The surface this nanobody covers is mostly helical, with adjoining loops, and mixes charged and hydrophobic side chains. It belongs to a homeodomain-like protein from Blyttiomyces helicus. Every structure and every verdict on binding here comes from computation, not experiment.

Target sequence: MAIPEDTPLYDVLAPAEVQTCSALRIQPELYLHIKERVLSEVPKSRFKKVDTKKWFRIDVNKVGVLYDWFRFLGWIPSDDEWTLP

Starting nanobody: EVQLVESGGGLVQPGGSLRLSCAASGVTPSSNTMGWFRQAPGKGREFVATHLSLPGITRTNYADSVKGRFTISRDNAGNSVYLQMNSLRAEDTAVYYCLFHNNTVGIPPEKNRYWGQGTQVTVSS

This is the structural model for those sequences.
Amino acid sequence: MAIPEDTPLYDVLAPAEVQTCSALRIQPELYLHIKERVLSEVPKSRFKKVDTKKWFRIDVNKVGVLYDWFRFLGWIPSDDEWTLP
Amino acid sequence: EVQLVESGGGLVQPGGSLRLSCAASGVTPSSNTMGWFRQAPGKGREFVATHLSLPGITRTNYADSVKGRFTISRDNAGNSVYLQMNSLRAEDTAVYYCLFHNNTVGIPPEKNRYWGQGTQVTVSS
Repeated sequence: MAIPEDTPLYDVLAPAEVQTCSALRIQPELYLHIKERVLSEVPKSRFKKVDTKKWFRIDVNKVGVLYDWFRFLGWIPSDDEWTLP
Repeated sequence: EVQLVESGGGLVQPGGSLRLSCAASGVTPSSNTMGWFRQAPGKGREFVATHLSLPGITRTNYADSVKGRFTISRDNAGNSVYLQMNSLRAEDTAVYYCLFHNNTVGIPPEKNRYWGQGTQVTVSS
């Protein structure tokens, strides 16, 4: 359940990210891969939760939880914020 | 408060080069994305290039229309981003905006993204 402190990347993730990895039972390396892919796409195109579920070869429910969390954090823009400022 | 100061725009002939700079202040050298968008008159915002930084991960991305001609880079501290634009074409004429996107937790959502005021690039004979 809890991510051990000697797990790779434990010290470079925010506490909330460590907690999320633990709750979803995913390794920090996989989490960072998902984060990198989603954040790389944000400037390039609009996408929805269903799109992100297609990008990774893991449980689609885990991807959906991360999508919702990234939306809550403001990393994935609302529909209005996808336009030029 | 994050502030972005762009420079390097101007008038250049087709085939010429320009180097855009964007200096960020009020940031920490942490996980973030910096990059460039552009907007031509009468058109929507267009992605140009980004430099993403996460722990142990660096990734650059380019719009297809600029690949091979434009290069994005950062200084070592990650506080400035540059866009080297070579082989410029009339179609590259636009206002170029610097982007800063926070990639860390703990920042209020409304403070995750910042845009510069823009720098005009005009490619004309």

Numbering is sequential along each chain, not by an antibody scheme. All mutations are in the nanobody, and each round modifies the template, the best design so far.

Round 1 mutates leucine 52 to methionine and leucine 54 to tyrosine, and the pair is predicted to bind far worse. In the template, these CDR2 leucines rest against a target helix, Leu52 on Leu39 and Ser40, and Leu54 on Lys35 and Glu36. The variant has no reliable pose.

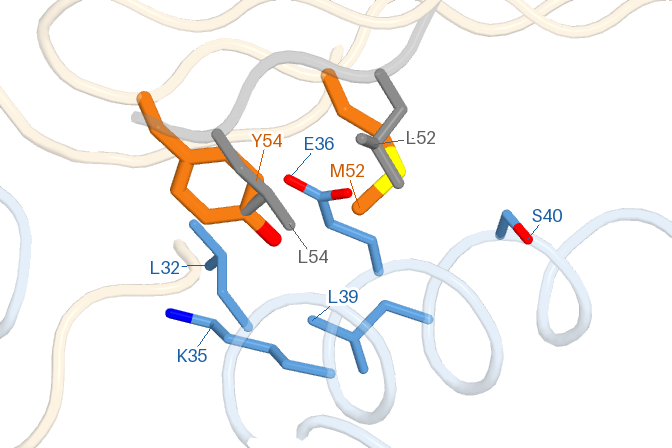
Leucine 52 to methionine and leucine 54 to tyrosine near target Lys35, Glu36, Leu39 and Ser40, with old side chains gray, new ones orange and target residues blue. Each close-up shows one of several predicted models, with close polar atoms joined by dashes; only those that persist from model to model count as bonds in the text.

Round 2 takes leucine 54 to tyrosine alone, giving a much poorer predicted binder. Again the model cannot place the nanobody confidently, so tyrosine suffices to cause the loss. Its rigid ring may not fit where leucine meets the target's Lys35 and Glu36.

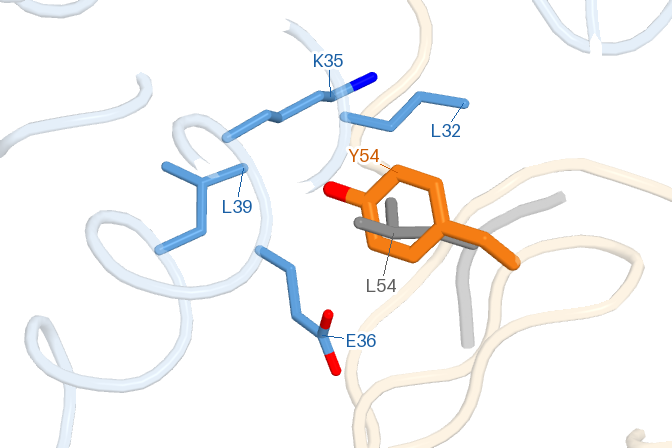
Leucine 54 to tyrosine beside target Leu32, Lys35, Glu36 and Leu39.

With proline 55 to alanine and arginine 113 to asparagine, round 3 is far less likely to bind, by the model. Pro55 touches target Val12 in the template, while Arg113, in CDR3, lies on Pro77 and hydrogen-bonds to the Trp75 backbone. No dependable pose emerges, and neither mutation can be singled out.

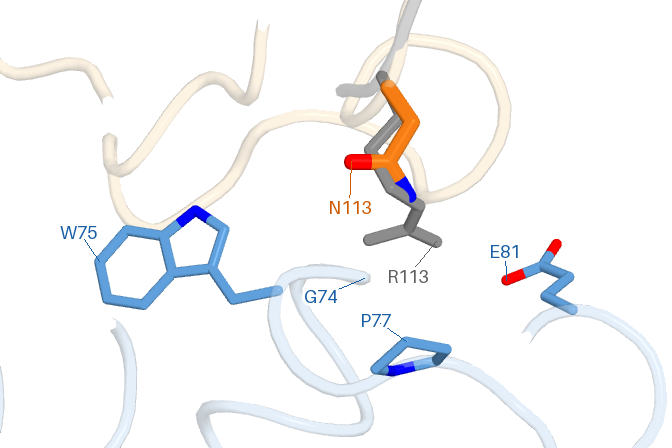
Arginine 113 to asparagine, overlaid on the template's pose near target Gly74, Trp75, Pro77 and Glu81.

Round 4 changes isoleucine 57 to arginine and histidine 101 to tryptophan, and the result is predicted to bind better. Arg57 keeps isoleucine's packing on target Leu32 and Glu36, reaches His33, and forms salt bridges with Glu29 and Glu36. Trp101 trades histidine's packing and backbone hydrogen bond at target Trp75 for the hydrophobic Val42 and Pro43. Either change could be responsible, and both enter the template.

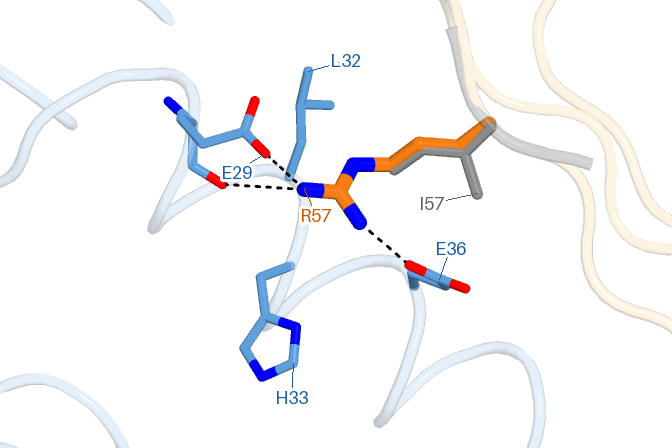
Isoleucine 57 to arginine among target Glu29, Leu32, His33 and Glu36.

Asparagine 112 to threonine and arginine 113 to lysine make round 5 a better predicted binder. Thr112 loses asparagine's hydrogen bonds to the target backbone at Leu73 and Gly74. Lys113 settles on target Pro85, giving up arginine's current contacts with Gly74, Pro77 and Glu81. These losses do not explain the gain, though new hydrogen bonds from Arg59 to target Ser40 and from the Tyr62 backbone to target Lys44 may contribute. Both mutations carry forward.

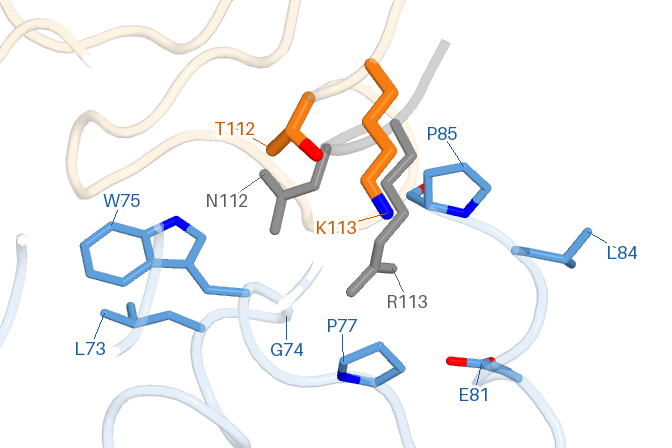
Asparagine 112 to threonine and arginine 113 to lysine near target Leu73, Gly74, Pro77, Glu81 and Pro85.

In round 6, threonine 50 to arginine with leucine 54 to histidine is predicted to bind much worse. The small Thr50 sits against target Pro43, where arginine may lack room, and histidine puts another ring at position 54. With no trustworthy pose, both explanations remain guesses.

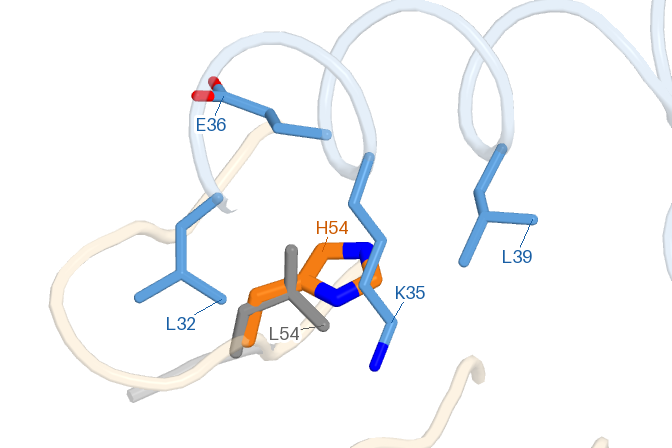
Leucine 54 to histidine, overlaid on the template's pose beside target Lys35 and Glu36.

Round 7, arginine 59 to glutamine, yields a poorer predicted binder. Glutamine still touches target Glu36 but loses the salt bridge there and the hydrogen bond to Ser40. The framework's polar links to target Ser40 and Lys44 also disappear. Arginine's interactions apparently outweigh any repulsion from the target's nearby Arg37.

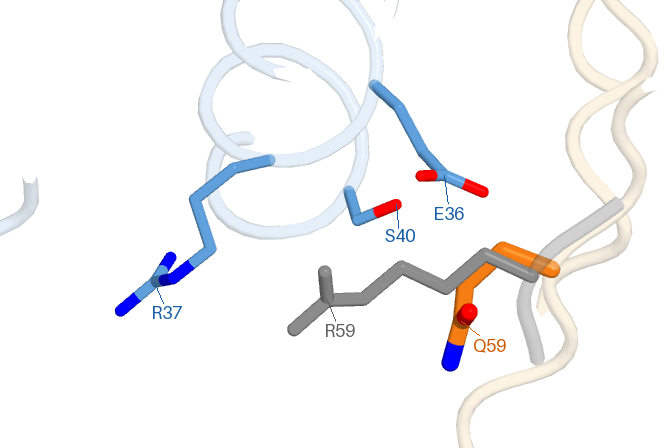
Arginine 59 to glutamine near target Glu36, Arg37 and Ser40.

After lysine 113 to tyrosine in round 8, the design is more likely to bind, by the model. Lysine packs only on target Pro85, whereas tyrosine covers Leu84 as well and hydrogen-bonds to the Gly74 backbone. Framework Trp115 also gains contacts with Leu84 and Pro85. A broad ring seems to suit this nonpolar patch, and Tyr113 joins the template.

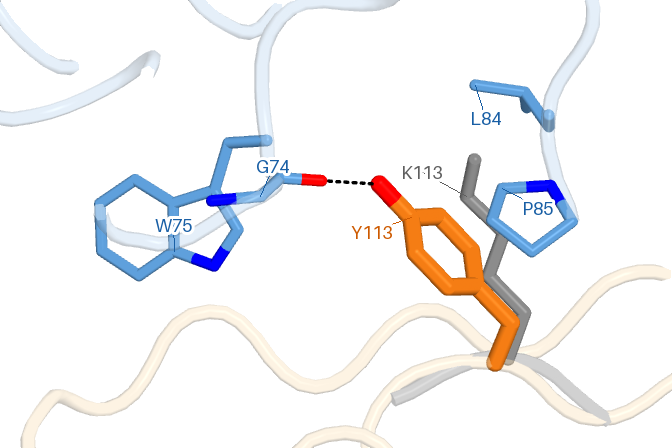
Lysine 113 to tyrosine with target Gly74, Trp75, Leu84 and Pro85.

Round 9 pairs tryptophan 101 to phenylalanine with tyrosine 113 to methionine, and is predicted to bind far worse. Trp101 by now spans target Leu39, Val42, Pro43 and Trp75, perhaps more than phenylalanine can cover, and methionine lacks tyrosine's ring. The pose is too uncertain to show which matters.

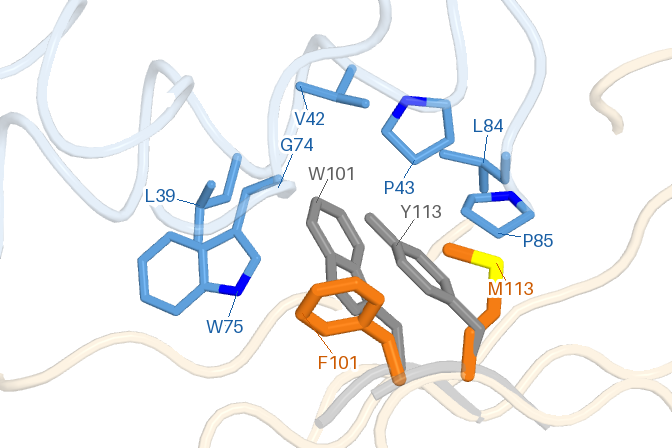
Tryptophan 101 to phenylalanine and tyrosine 113 to methionine, overlaid on the template's pose near target Val42, Pro43, Trp75, Leu84 and Pro85.

Tyrosine 113 to tryptophan, in round 10, is predicted to bind about equally well. Tryptophan keeps the packing on target Leu84 and Pro85 without the Gly74 hydrogen bond, suggesting that aromatic coverage can suffice. The template retains tyrosine.

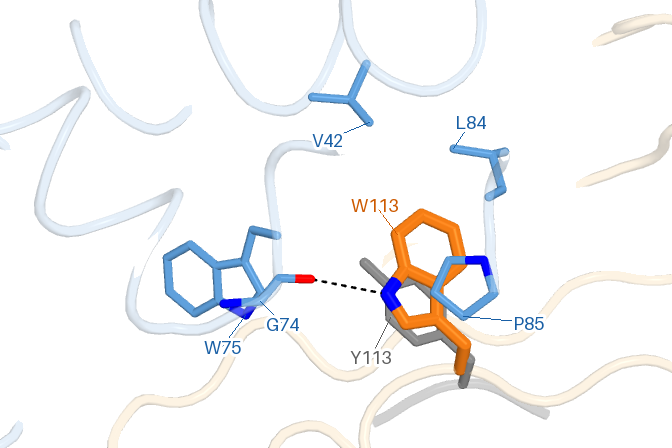
Tyrosine 113 to tryptophan near target Gly74, Leu84 and Pro85.

Round 11 mutates leucine 52 to proline and is much less likely to bind, by the model. Leu52 now packs only on target Glu36, yet replacing it leaves no credible pose. Proline restricts the backbone and removes its amide hydrogen, so it may distort CDR2.

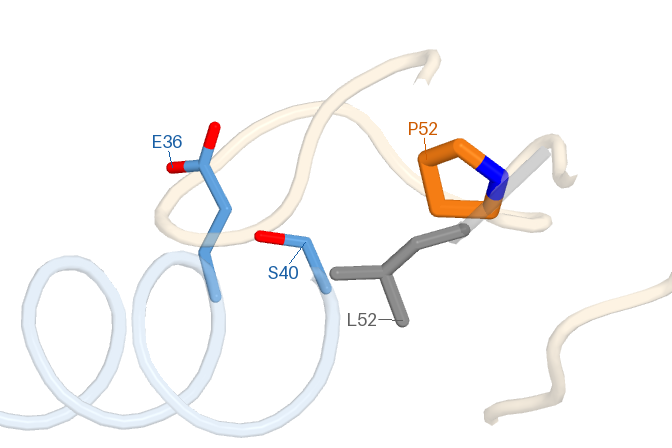
Leucine 52 to proline, overlaid on the template's pose near target Glu36 and Ser40.

Round 12 combines arginine 57 to isoleucine with tryptophan 101 to leucine, for a far poorer predicted binder. Ile57 still meets target Leu32 and Glu36 but cannot form salt bridges. Leu101 only grazes target Val42 and Trp75, so charge pairing and hydrophobic coverage are lost together.

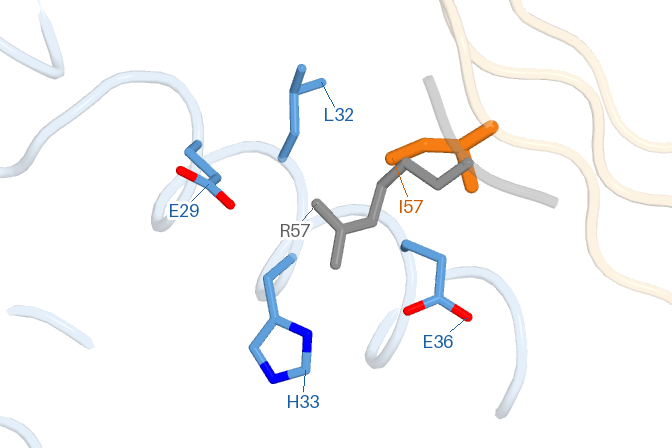
Arginine 57 to isoleucine beside target Glu29, Leu32, His33 and Glu36.

Asparagine 102 to leucine leaves round 13 predicted to bind worse. Both side chains merely brush target Trp75, so direct contacts offer no explanation. Tyr113 loses its hydrogen bond to target Gly74, which might reflect a shift in CDR3.

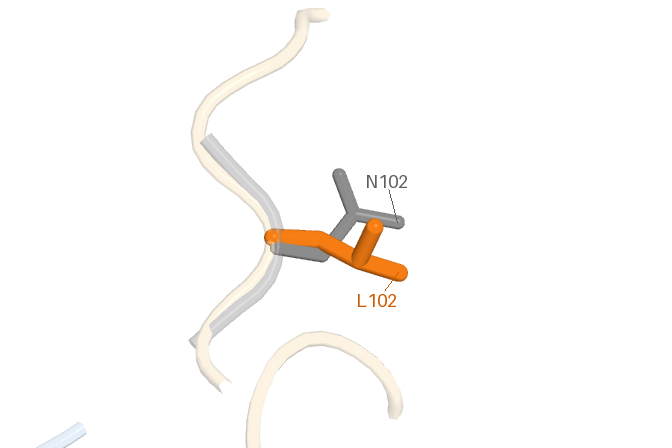
Asparagine 102 to leucine, with no target residue close enough to draw.

In round 14, asparagine 103 to glycine and threonine 112 to phenylalanine give a design less likely to bind, by the model. Phe112 gains packing on target Gly74 and Trp75. Gly103, however, loses asparagine's contact with target Leu39 and its backbone hydrogen bond to Lys35, and Val105 leaves target Trp69 and Leu73. Either mutation could be unsettling the loop.

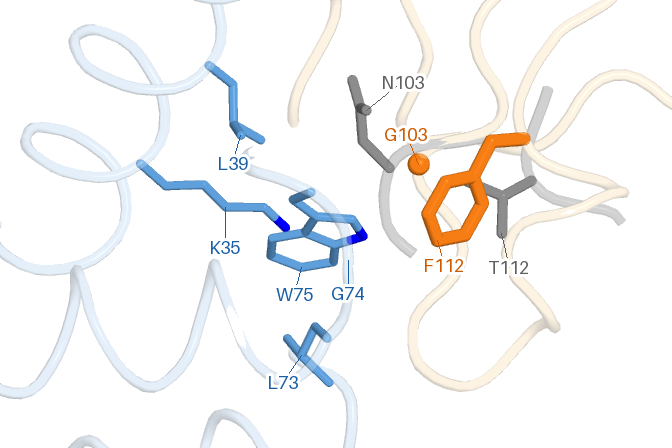
Asparagine 103 to glycine and threonine 112 to phenylalanine near target Lys35, Leu39, Gly74 and Trp75.

Round 15, proline 55 to glutamine with tyrosine 113 to glutamate, is a poorer predicted binder. Gln55 preserves packing on target Val12 and Leu32 and adds hydrogen bonds to Glu17, Lys35 and the Val12 backbone. Glu113 holds no lasting contact. Losing the ring over target Leu84 and Pro85 may outweigh the new bonds, though the effects are not separated.

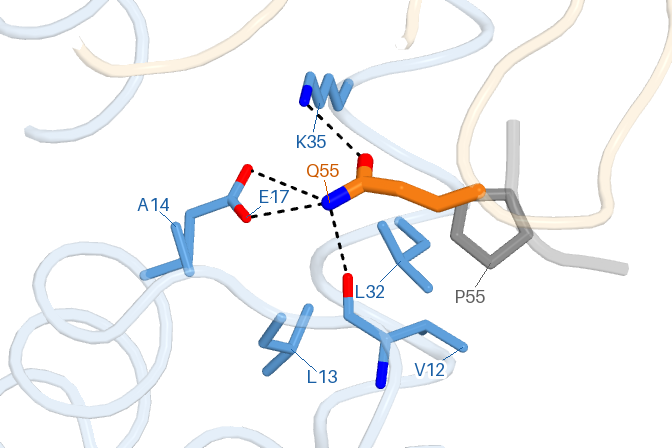
Proline 55 to glutamine near target Val12, Glu17, Leu32 and Lys35.

Round 16 takes arginine 57 to isoleucine and tyrosine 113 to arginine, and is predicted to bind worse. The salt bridges from position 57 vanish again. Arg113 keeps the hydrogen bond to target Gly74 but lies on Pro77 instead of Leu84 and Pro85. The drop is smaller than in round 12, consistent with value in keeping Trp101.

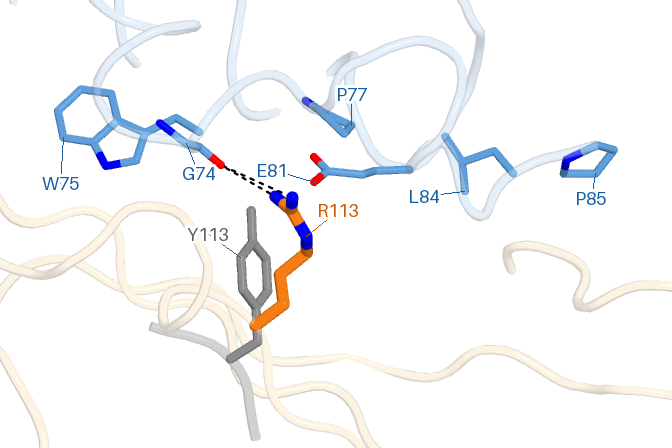
Tyrosine 113 to arginine near target Gly74, Pro77, Leu84 and Pro85.

The best design is that of round 8, carrying Arg57, Trp101, Thr112 and Tyr113. It has a confidently modelled interface and is predicted to bind far better than the starting nanobody.

Best design: EVQLVESGGGLVQPGGSLRLSCAASGVTPSSNTMGWFRQAPGKGREFVATHLSLPGRTRTNYADSVKGRFTISRDNAGNSVYLQMNSLRAEDTAVYYCLFWNNTVGIPPEKTYYWGQGTQVTVSS

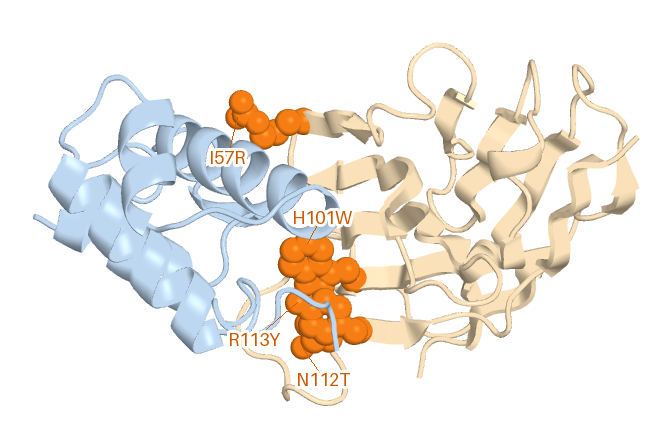
The whole final complex, target pale blue and nanobody pale orange, with side chains that differ from the start as orange spheres.

The predictions favor positive charge facing the target's Glu29 and Glu36, supplied by nanobody Arg57 and Arg59. They also favor large aromatics on its hydrophobic patches: tryptophan at 101 across Leu39, Val42, Pro43 and Trp75, and tyrosine or tryptophan at 113 over Leu84 and Pro85. Single mutations support the choices at 59 and 113, while 57 and 101 rest on paired changes.

Around these anchors, the model prefers keeping the nanobody's Leu52, Leu54 and Asn102 and, less certainly, Thr50 and Asn103. It disfavors proline at 52, tyrosine at 54, glutamine at 59 and leucine at 102, and every design that shrinks Trp101 is a much poorer predicted binder.